Side-chain changes in a nanobody designed against a DUF2089 protein

The target is a DUF2089 domain-containing protein from the Terrabacteria group: MKSDWIFNLDDNEIAFIKQFILSSGSLKSMANYYDSSYHIIRNNLNQLIEKVKLMEVDEDPYVKFIKSLALQDKYDYETTKKLIDKYNERRQANE

The starting binder is a nanobody: QVQLVESGGGVVQPGRSLRLSCAASGFFVIIKTSGWYRQAPGKQRELVASISEYDGSTYYADSVKGRFTISRDNSKNTMYLQMNSLKPEDTAVYYCAKLVSSFGGPTYYVWGQGTQVTVSS

A model of the two together, with the target as the first chain:
Amino acid sequence: MKSDWIFNLDDNEIAFIKQFILSSGSLKSMANYYDSSYHIIRNNLNQLIEKVKLMEVDEDPYVKFIKSLALQDKYDYETTKKLIDKYNERRQANE
Amino acid sequence: QVQLVESGGGVVQPGRSLRLSCAASGFFVIIKTSGWYRQAPGKQRELVASISEYDGSTYYADSVKGRFTISRDNSKNTMYLQMNSLKPEDTAVYYCAKLVSSFGGPTYYVWGQGTQVTVSS
Repeated sequence: MKSDWIFNLDDNEIAFIKQFILSSGSLKSMANYYDSSYHIIRNNLNQLIEKVKLMEVDEDPYVKFIKSLALQDKYDYETTKKLIDKYNERRQANE
Repeated sequence: QVQLVESGGGVVQPGRSLRLSCAASGFFVIIKTSGWYRQAPGKQRELVASISEYDGSTYYADSVKGRFTISRDNSKNTMYLQMNSLKPEDTAVYYCAKLVSSFGGPTYYVWGQGTQVTVSS
């Protein structure tokens, strides 16, 4: 899947995610594993979170616009999801 | 990729002080050691001060002990070098550097561009 966020990550970022899972999400355990500190591992996680969020922001401009209207309370969550799903369904059919 | 940007260099008279800053950004690596190096014209780059990210221990070259202090503000991802009682022999380009490791990959140095410190009467 070309737009899948995981394929936009490099091997170093994937290795971090793998170790995060193996540590059951414990940043303290990750810090011990990497001979590092909790603060450094927390910063690494935060950077990865922000990168993943930016990949979602690079969505189709129409989808991004609909989400912005939901943030302005113009649409509720369910309505926003239906609009996005219907738009994506139409776009995929035209490919 | 880790980017390091130094600031705070300049021209000062002997006996005065300067504070160098090193801002780190845009990286996804494990930081092992952070430090300051300097290189005078025609000389090899030398380690001035460092701090271990593992236990916080510090190192100072004999030529700067008691005059220079390395510190950091983790909330700002910024490292500092307080340089007191500056001497003409401290004239050099000062580089911040971090020894870093990839997750599952090699350990390597990342360097800033350098900031000039000139101590002259």

The site comprises helical target residues, including Asn12, Glu13, Phe16, Tyr34, Ile40, Ile41, Asn44 and Leu48, and a loop from Asp35 to Ser37. Numbering is sequential along each chain and follows no antibody scheme. Nothing here has been measured: all structures and effects on binding are computed predictions. Each variant is made from, and compared with, the best design so far, called the reference.

1. Phe28Asn in CDR1 is paired with Phe103Asn in CDR3. Both original rings lie against target Asn12, Phe16 and Asn44, and both backbones hydrogen-bond to Asn12. Phe28 also reaches target Glu13 and Leu48, and Phe103 target Tyr34. The variant is dropped, with weaker predicted binding. No reliable bound arrangement emerges. Losing so much nonpolar surface probably hurts, though the mutations cannot be judged separately.

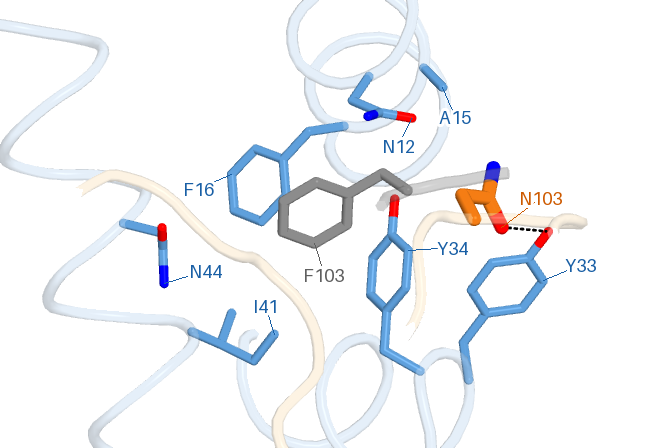
Phe103Asn, with the old side chain gray, the new one orange, and target residues including Asn12, Phe16 and Tyr34 blue. Here and below, any dashes link polar atoms that lie close in one sampled model; some don't hold up in repeat predictions, and the text doesn't count them.

2. Phe28Leu alone replaces the ring lying against target Asn12, Glu13, Phe16, Asn44 and Leu48. Compared with the reference, it is predicted to reduce affinity. The binder's placement becomes uncertain. Leucine is still hydrophobic, but may cover this patch less well than a broad ring.

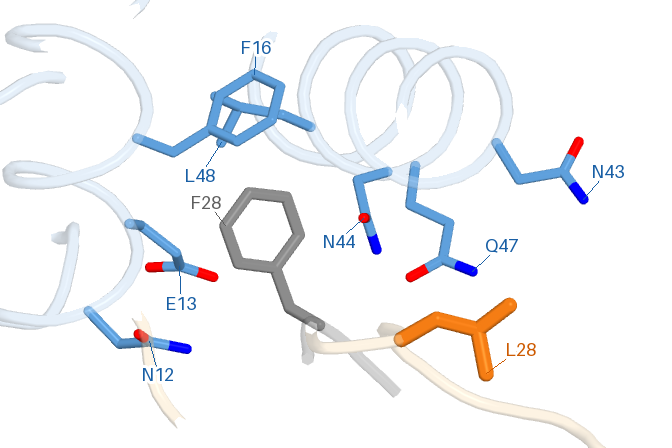
Phe28Leu, overlaid on the earlier pose, with target Asn12, Phe16, Asn44 and Leu48.

3. Phe27Ala and Phe103Asp replace a ring that grazes target Gln47 and another that rests on target Phe16 and Tyr34. With both, the binder likely ranks below the reference. The complex is poorly defined. A charge beside aromatic target residues is a plausible cost, but Phe27Ala may contribute.

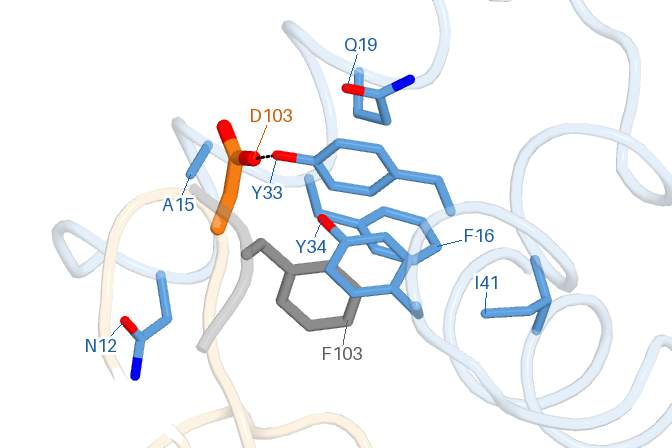
Phe103Asp with target Asn12, Phe16 and Tyr34.

4. Ile31Val shortens a CDR1 side chain in marginal contact with target Ile40. The variant brings no predicted gain or loss, and the reference stays. Valine keeps the marginal contact, although binder Glu53 stops packing against Ile40. The extra methyl group appears to matter little here.

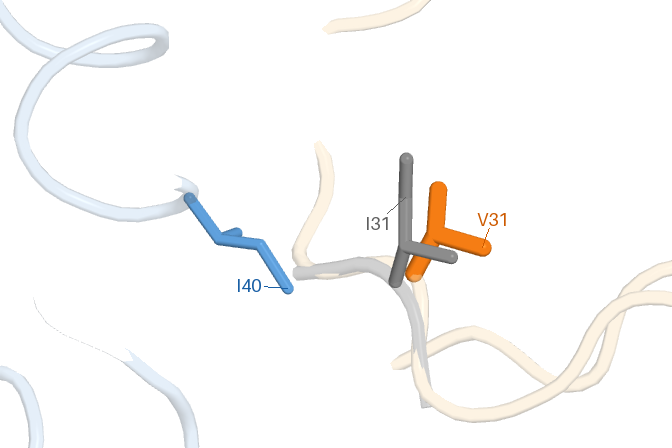
Ile31Val with target Ile40.

5. Ser102Val alters a CDR3 residue that just brushes target Asn12. It is predicted to lower affinity relative to the reference. No dependable pose results, and serine's faint contact does not explain the loss.

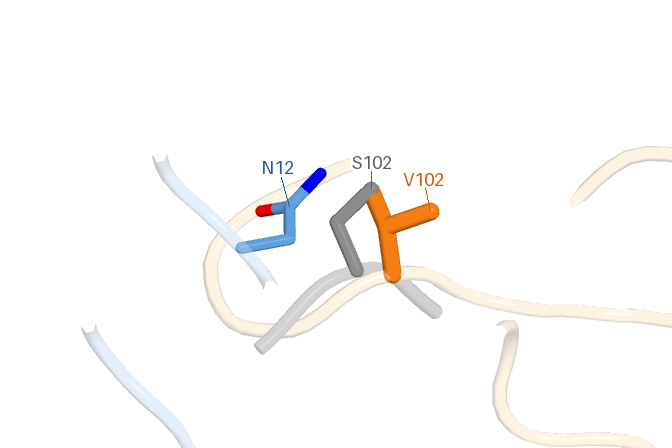
Ser102Val with target Asn12.

6. Glu53Lys reverses the charge of a CDR2 residue resting on target Ile40. With this mutation, the binder likely falls below the reference. Its position on the target is unresolved. The charge may be unsuitable, but contact with an uncharged isoleucine does not show why.

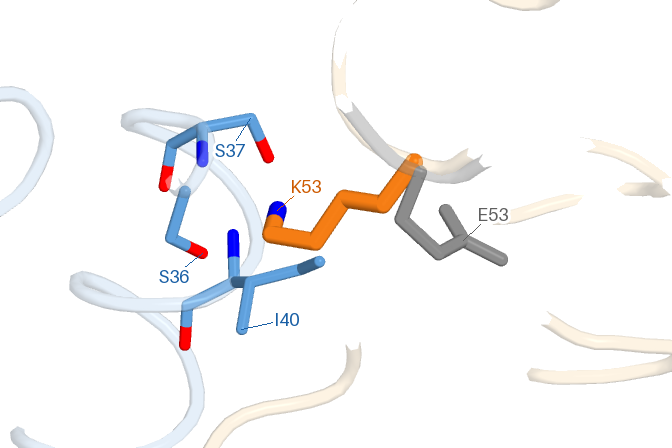
Glu53Lys, overlaid on the earlier pose, with target Ser36, Ser37 and Ile40.

7. Ser52Arg lengthens a CDR2 residue that has no persistent target contact. The variant is a keeper, predicted to bind far better, and becomes the reference. Arg52 forms a salt bridge with target Asp35. Binder Ile31 gains a backbone hydrogen bond to target Ser36 and packs against Ile40, while binder Glu53 settles against Ser36. The long, positive side chain probably reaches a charge that serine cannot, securing its neighbors along the target loop.

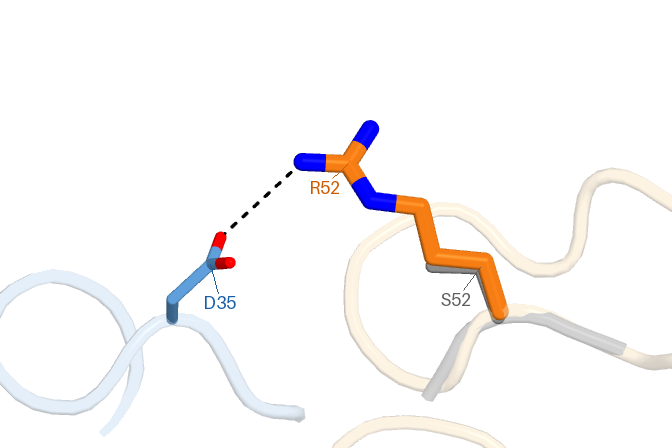
Ser52Arg with target Asp35, the old binder overlaid on the new pose.

8. Ser101Gln and Ser102Tyr enlarge adjacent CDR3 residues, the former without a lasting contact and the latter grazing target Asn12. Together they are predicted to enhance affinity over the reference, and both are carried forward. Gln101 lightly meets target Tyr34, and Tyr102 lies against Asn12. Wider surface coverage may explain the gain, which cannot be assigned to either mutation alone.

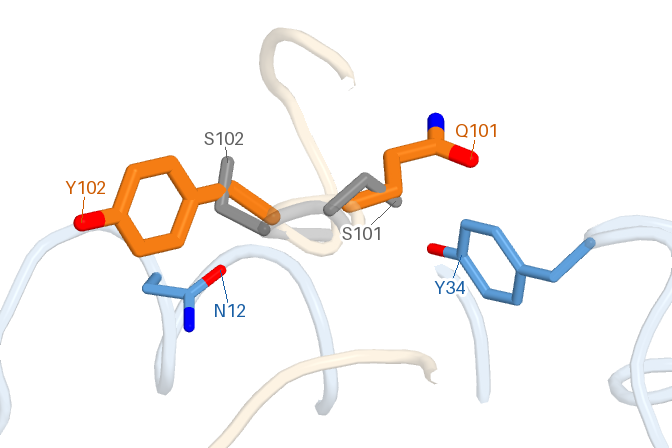
Ser101Gln and Ser102Tyr with target Asn12 and Tyr34.

9. Phe28Asn, now alone, removes the ring from target Asn12, Glu13, Phe16, Asn44 and Leu48. With it, the binder likely ranks above the reference, which it replaces. Asn28 only skims target Asn44 and Gln47, but binder Ile30 gains packing against target Phe16, Ile40 and Ile41. Binder Phe103 gives up contact with target Ala15 and its backbone hydrogen bonds to Asn12 and Tyr34, and now covers the patch that Phe28 held. A small polar residue apparently lets Ile30 and Phe103 seat better. Variant 1 lacks Phe103, as well as the mutations kept since, which may explain its different outcome.

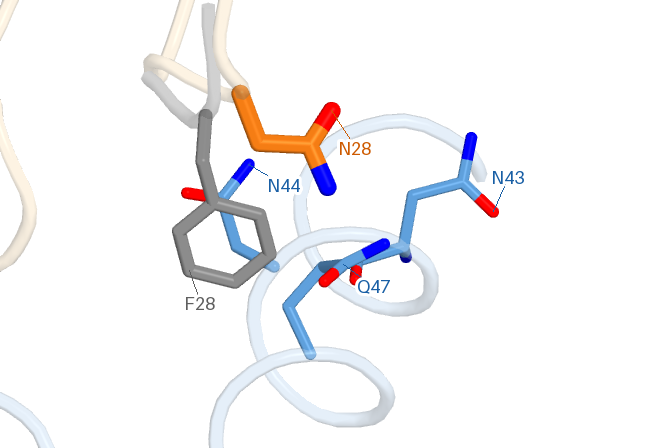
Phe28Asn with target Asn44 and Gln47, the old binder overlaid on the new pose.

10. Arg52Gly removes the side chain paired with target Asp35. The variant is dropped, as predicted binding is far worse. It has no well-defined pose. Loss of the salt bridge is the likely cause, perhaps compounded by glycine's flexibility.

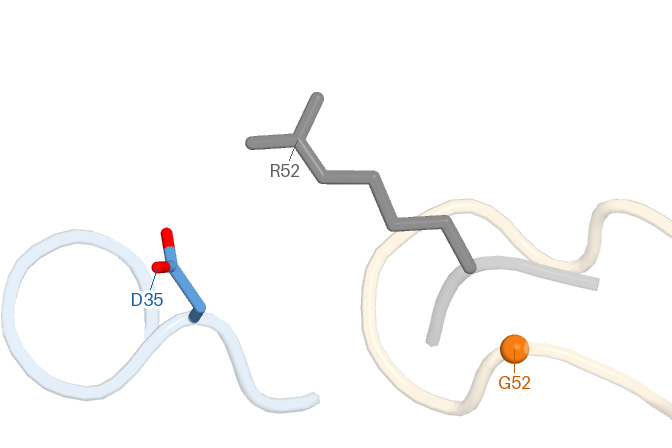
Arg52Gly with target Asp35.

11. Arg52Phe exchanges the same partner of target Asp35 for a large, neutral ring. Compared with the reference, it is predicted to reduce affinity sharply. Phe52 makes no sustained target contact. Taken with serine and glycine, this suggests that the position needs charge and reach, which bulk cannot replace.

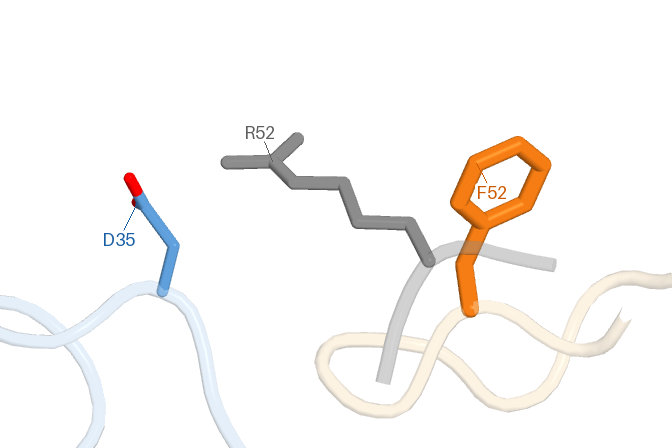
Arg52Phe with target Asp35.

12. Asn28Phe is combined with Ile30Leu. Asn28 skims target Asn44 and Gln47, while Ile30 sits among target Phe16, Tyr34, Ile40, Ile41 and Asn44. With this pair, the binder likely ranks far below the reference. Phe28 reclaims its former patch, Leu30 packs only against target Tyr34 and Ser36, and binder Arg52 loses its salt bridge. Binder Ile31 and Glu53 also lose their hold on Ser36. The ring, leucine's different branching, or both may shift the binder on the target loop.

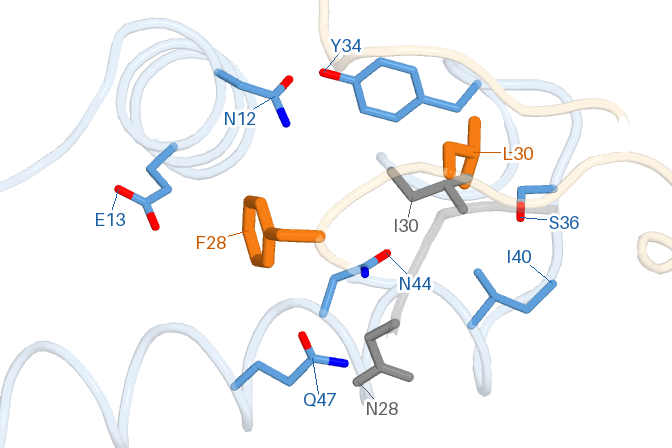
Asn28Phe and Ile30Leu with target Asn12, Tyr34, Ser36, Ile40 and Asn44.

13. Asn28Trp places a larger ring where asparagine lightly meets target Asn44 and Gln47. The variant is discarded, with far weaker predicted binding. Trp28 packs against target Glu13, Phe16, Asn44 and Gln47, and binder Phe103 regains its earlier backbone hydrogen bonds. Binder Ile30, however, loses target Phe16, Ile40 and Ile41. That hydrophobic packing seems worth more than the contacts gained.

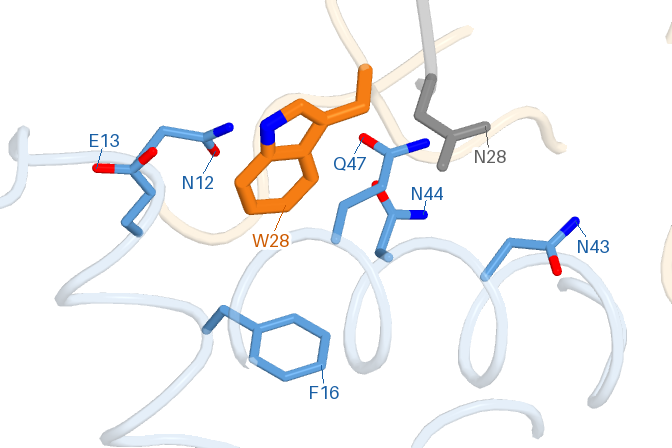
Asn28Trp with target Glu13, Phe16, Asn44 and Gln47.

14. Asn28Leu swaps the amide near target Asn44 and Gln47 for a nonpolar group of similar size. It is predicted to reduce affinity greatly relative to the reference. Leu28 rests on target Glu13 and Asn44, and its backbone hydrogen-bonds to Asn12 and Asn44. Binder Asn74 picks up target His39, but Ile30 loses the same packing as in variant 13. Even a modest hydrophobic side chain apparently draws position 28 onto the target at Ile30's expense.

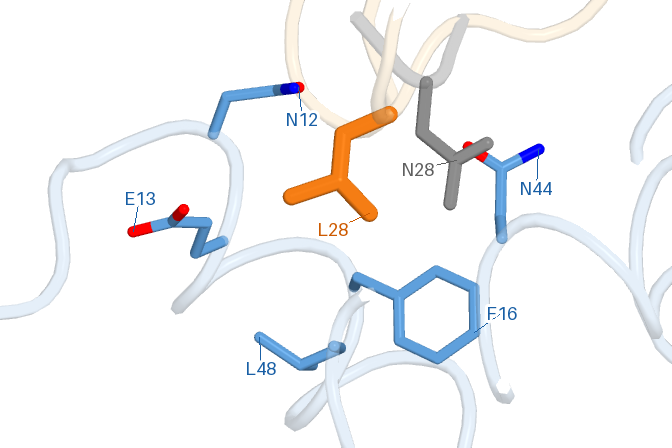
Asn28Leu with target Asn12, Glu13 and Asn44, the old binder overlaid on the new pose.

15. Val29Asn accompanies Gln101Tyr. The Val29 backbone hydrogen-bonds to target Asn44, and Gln101 now packs against target Tyr34. With both mutations, the binder likely ranks far below the reference. No trustworthy pose emerges. An altered CDR1 shape or crowding at Tyr34 could be responsible, but the contacts do not settle this.

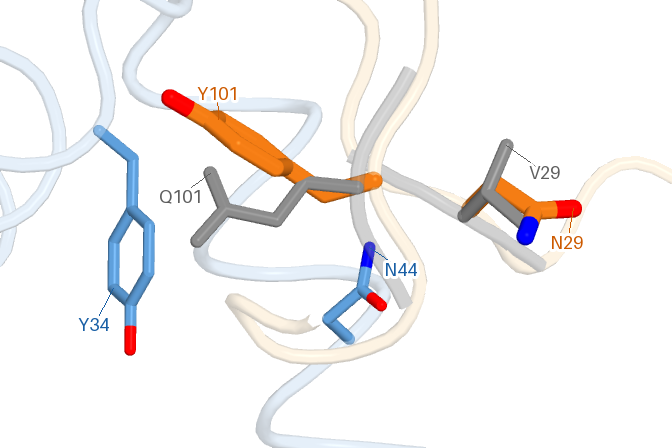
Val29Asn and Gln101Tyr with target Tyr34 and Asn44.

16. Glu53Asp and Tyr54Val shorten neighboring CDR2 residues. Glu53 lies against target Ser36, Ser37 and Ile40, hydrogen-bonding to Ser37. Tyr54 covers target Ala31, Asn32, Asp35 and Ser36, hydrogen-bonding to Asn32. The variant is dropped, with weaker predicted binding. Asp53 hydrogen-bonds to the Ser37 side chain and backbone but loses the packing, and Val54 reaches only Asp35 and Ser36. Reduced reach at either or both positions is the probable cost.

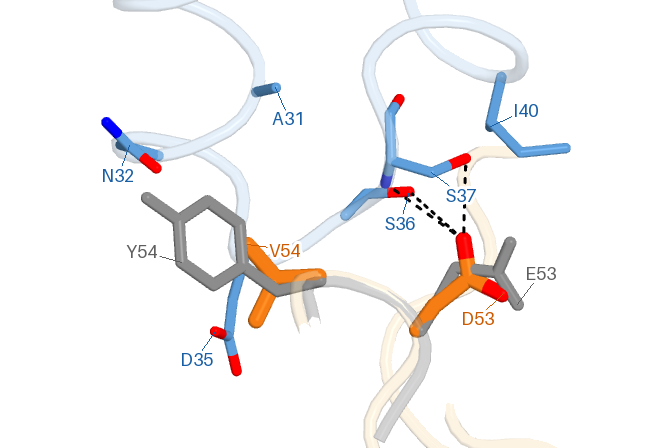
Glu53Asp and Tyr54Val with target Asn32, Asp35, Ser36, Ser37 and Ile40.

The best design is variant 9, which carries Phe28Asn, Ser52Arg, Ser101Gln and Ser102Tyr. Its interface is modelled with confidence, and it is predicted to bind far better than the starting nanobody.

Its sequence is: QVQLVESGGGVVQPGRSLRLSCAASGFNVIIKTSGWYRQAPGKQRELVASIREYDGSTYYADSVKGRFTISRDNSKNTMYLQMNSLKPEDTAVYYCAKLVQYFGGPTYYVWGQGTQVTVSS

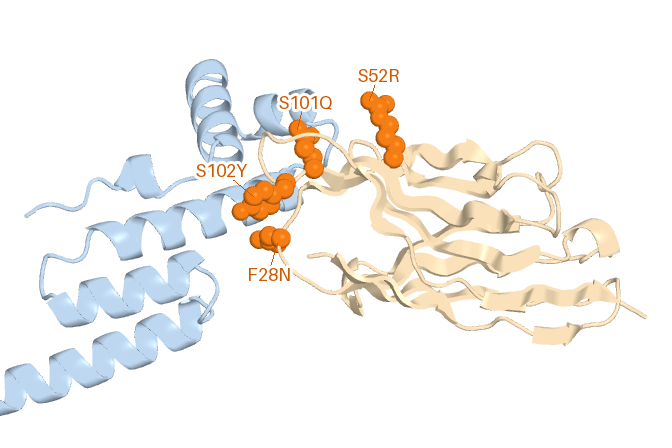
The final complex, with the target pale blue, the binder pale orange, and side chains that differ from the start as orange spheres.

Against this target, the predictions favor a charged anchor on the loop combined with hydrophobic packing on the helices. Binder position 52 wants arginine, to pair with target Asp35. Beside it, Glu53 and Tyr54 together do better than a shorter pair. On the helices, binder Ile30 fits among target Phe16, Tyr34, Ile40 and Ile41, while the ring of binder Phe103 covers the patch around target Phe16 and Leu48. Binder Gln101 and Tyr102 are favored as a pair, and hydrogen bonds from binder Val29, Ile31, Lys32 and Gly104 complete the interface.

With these in place, position 28 is best left small and polar, as asparagine. The predictions argue against hydrophobic residues there, neutral residues at 52, lysine at 53 and valine at 102. They also disfavor the tested pairs that make position 103 polar or change 29 and 101 together. A side chain's own contacts count for little if they displace better ones nearby.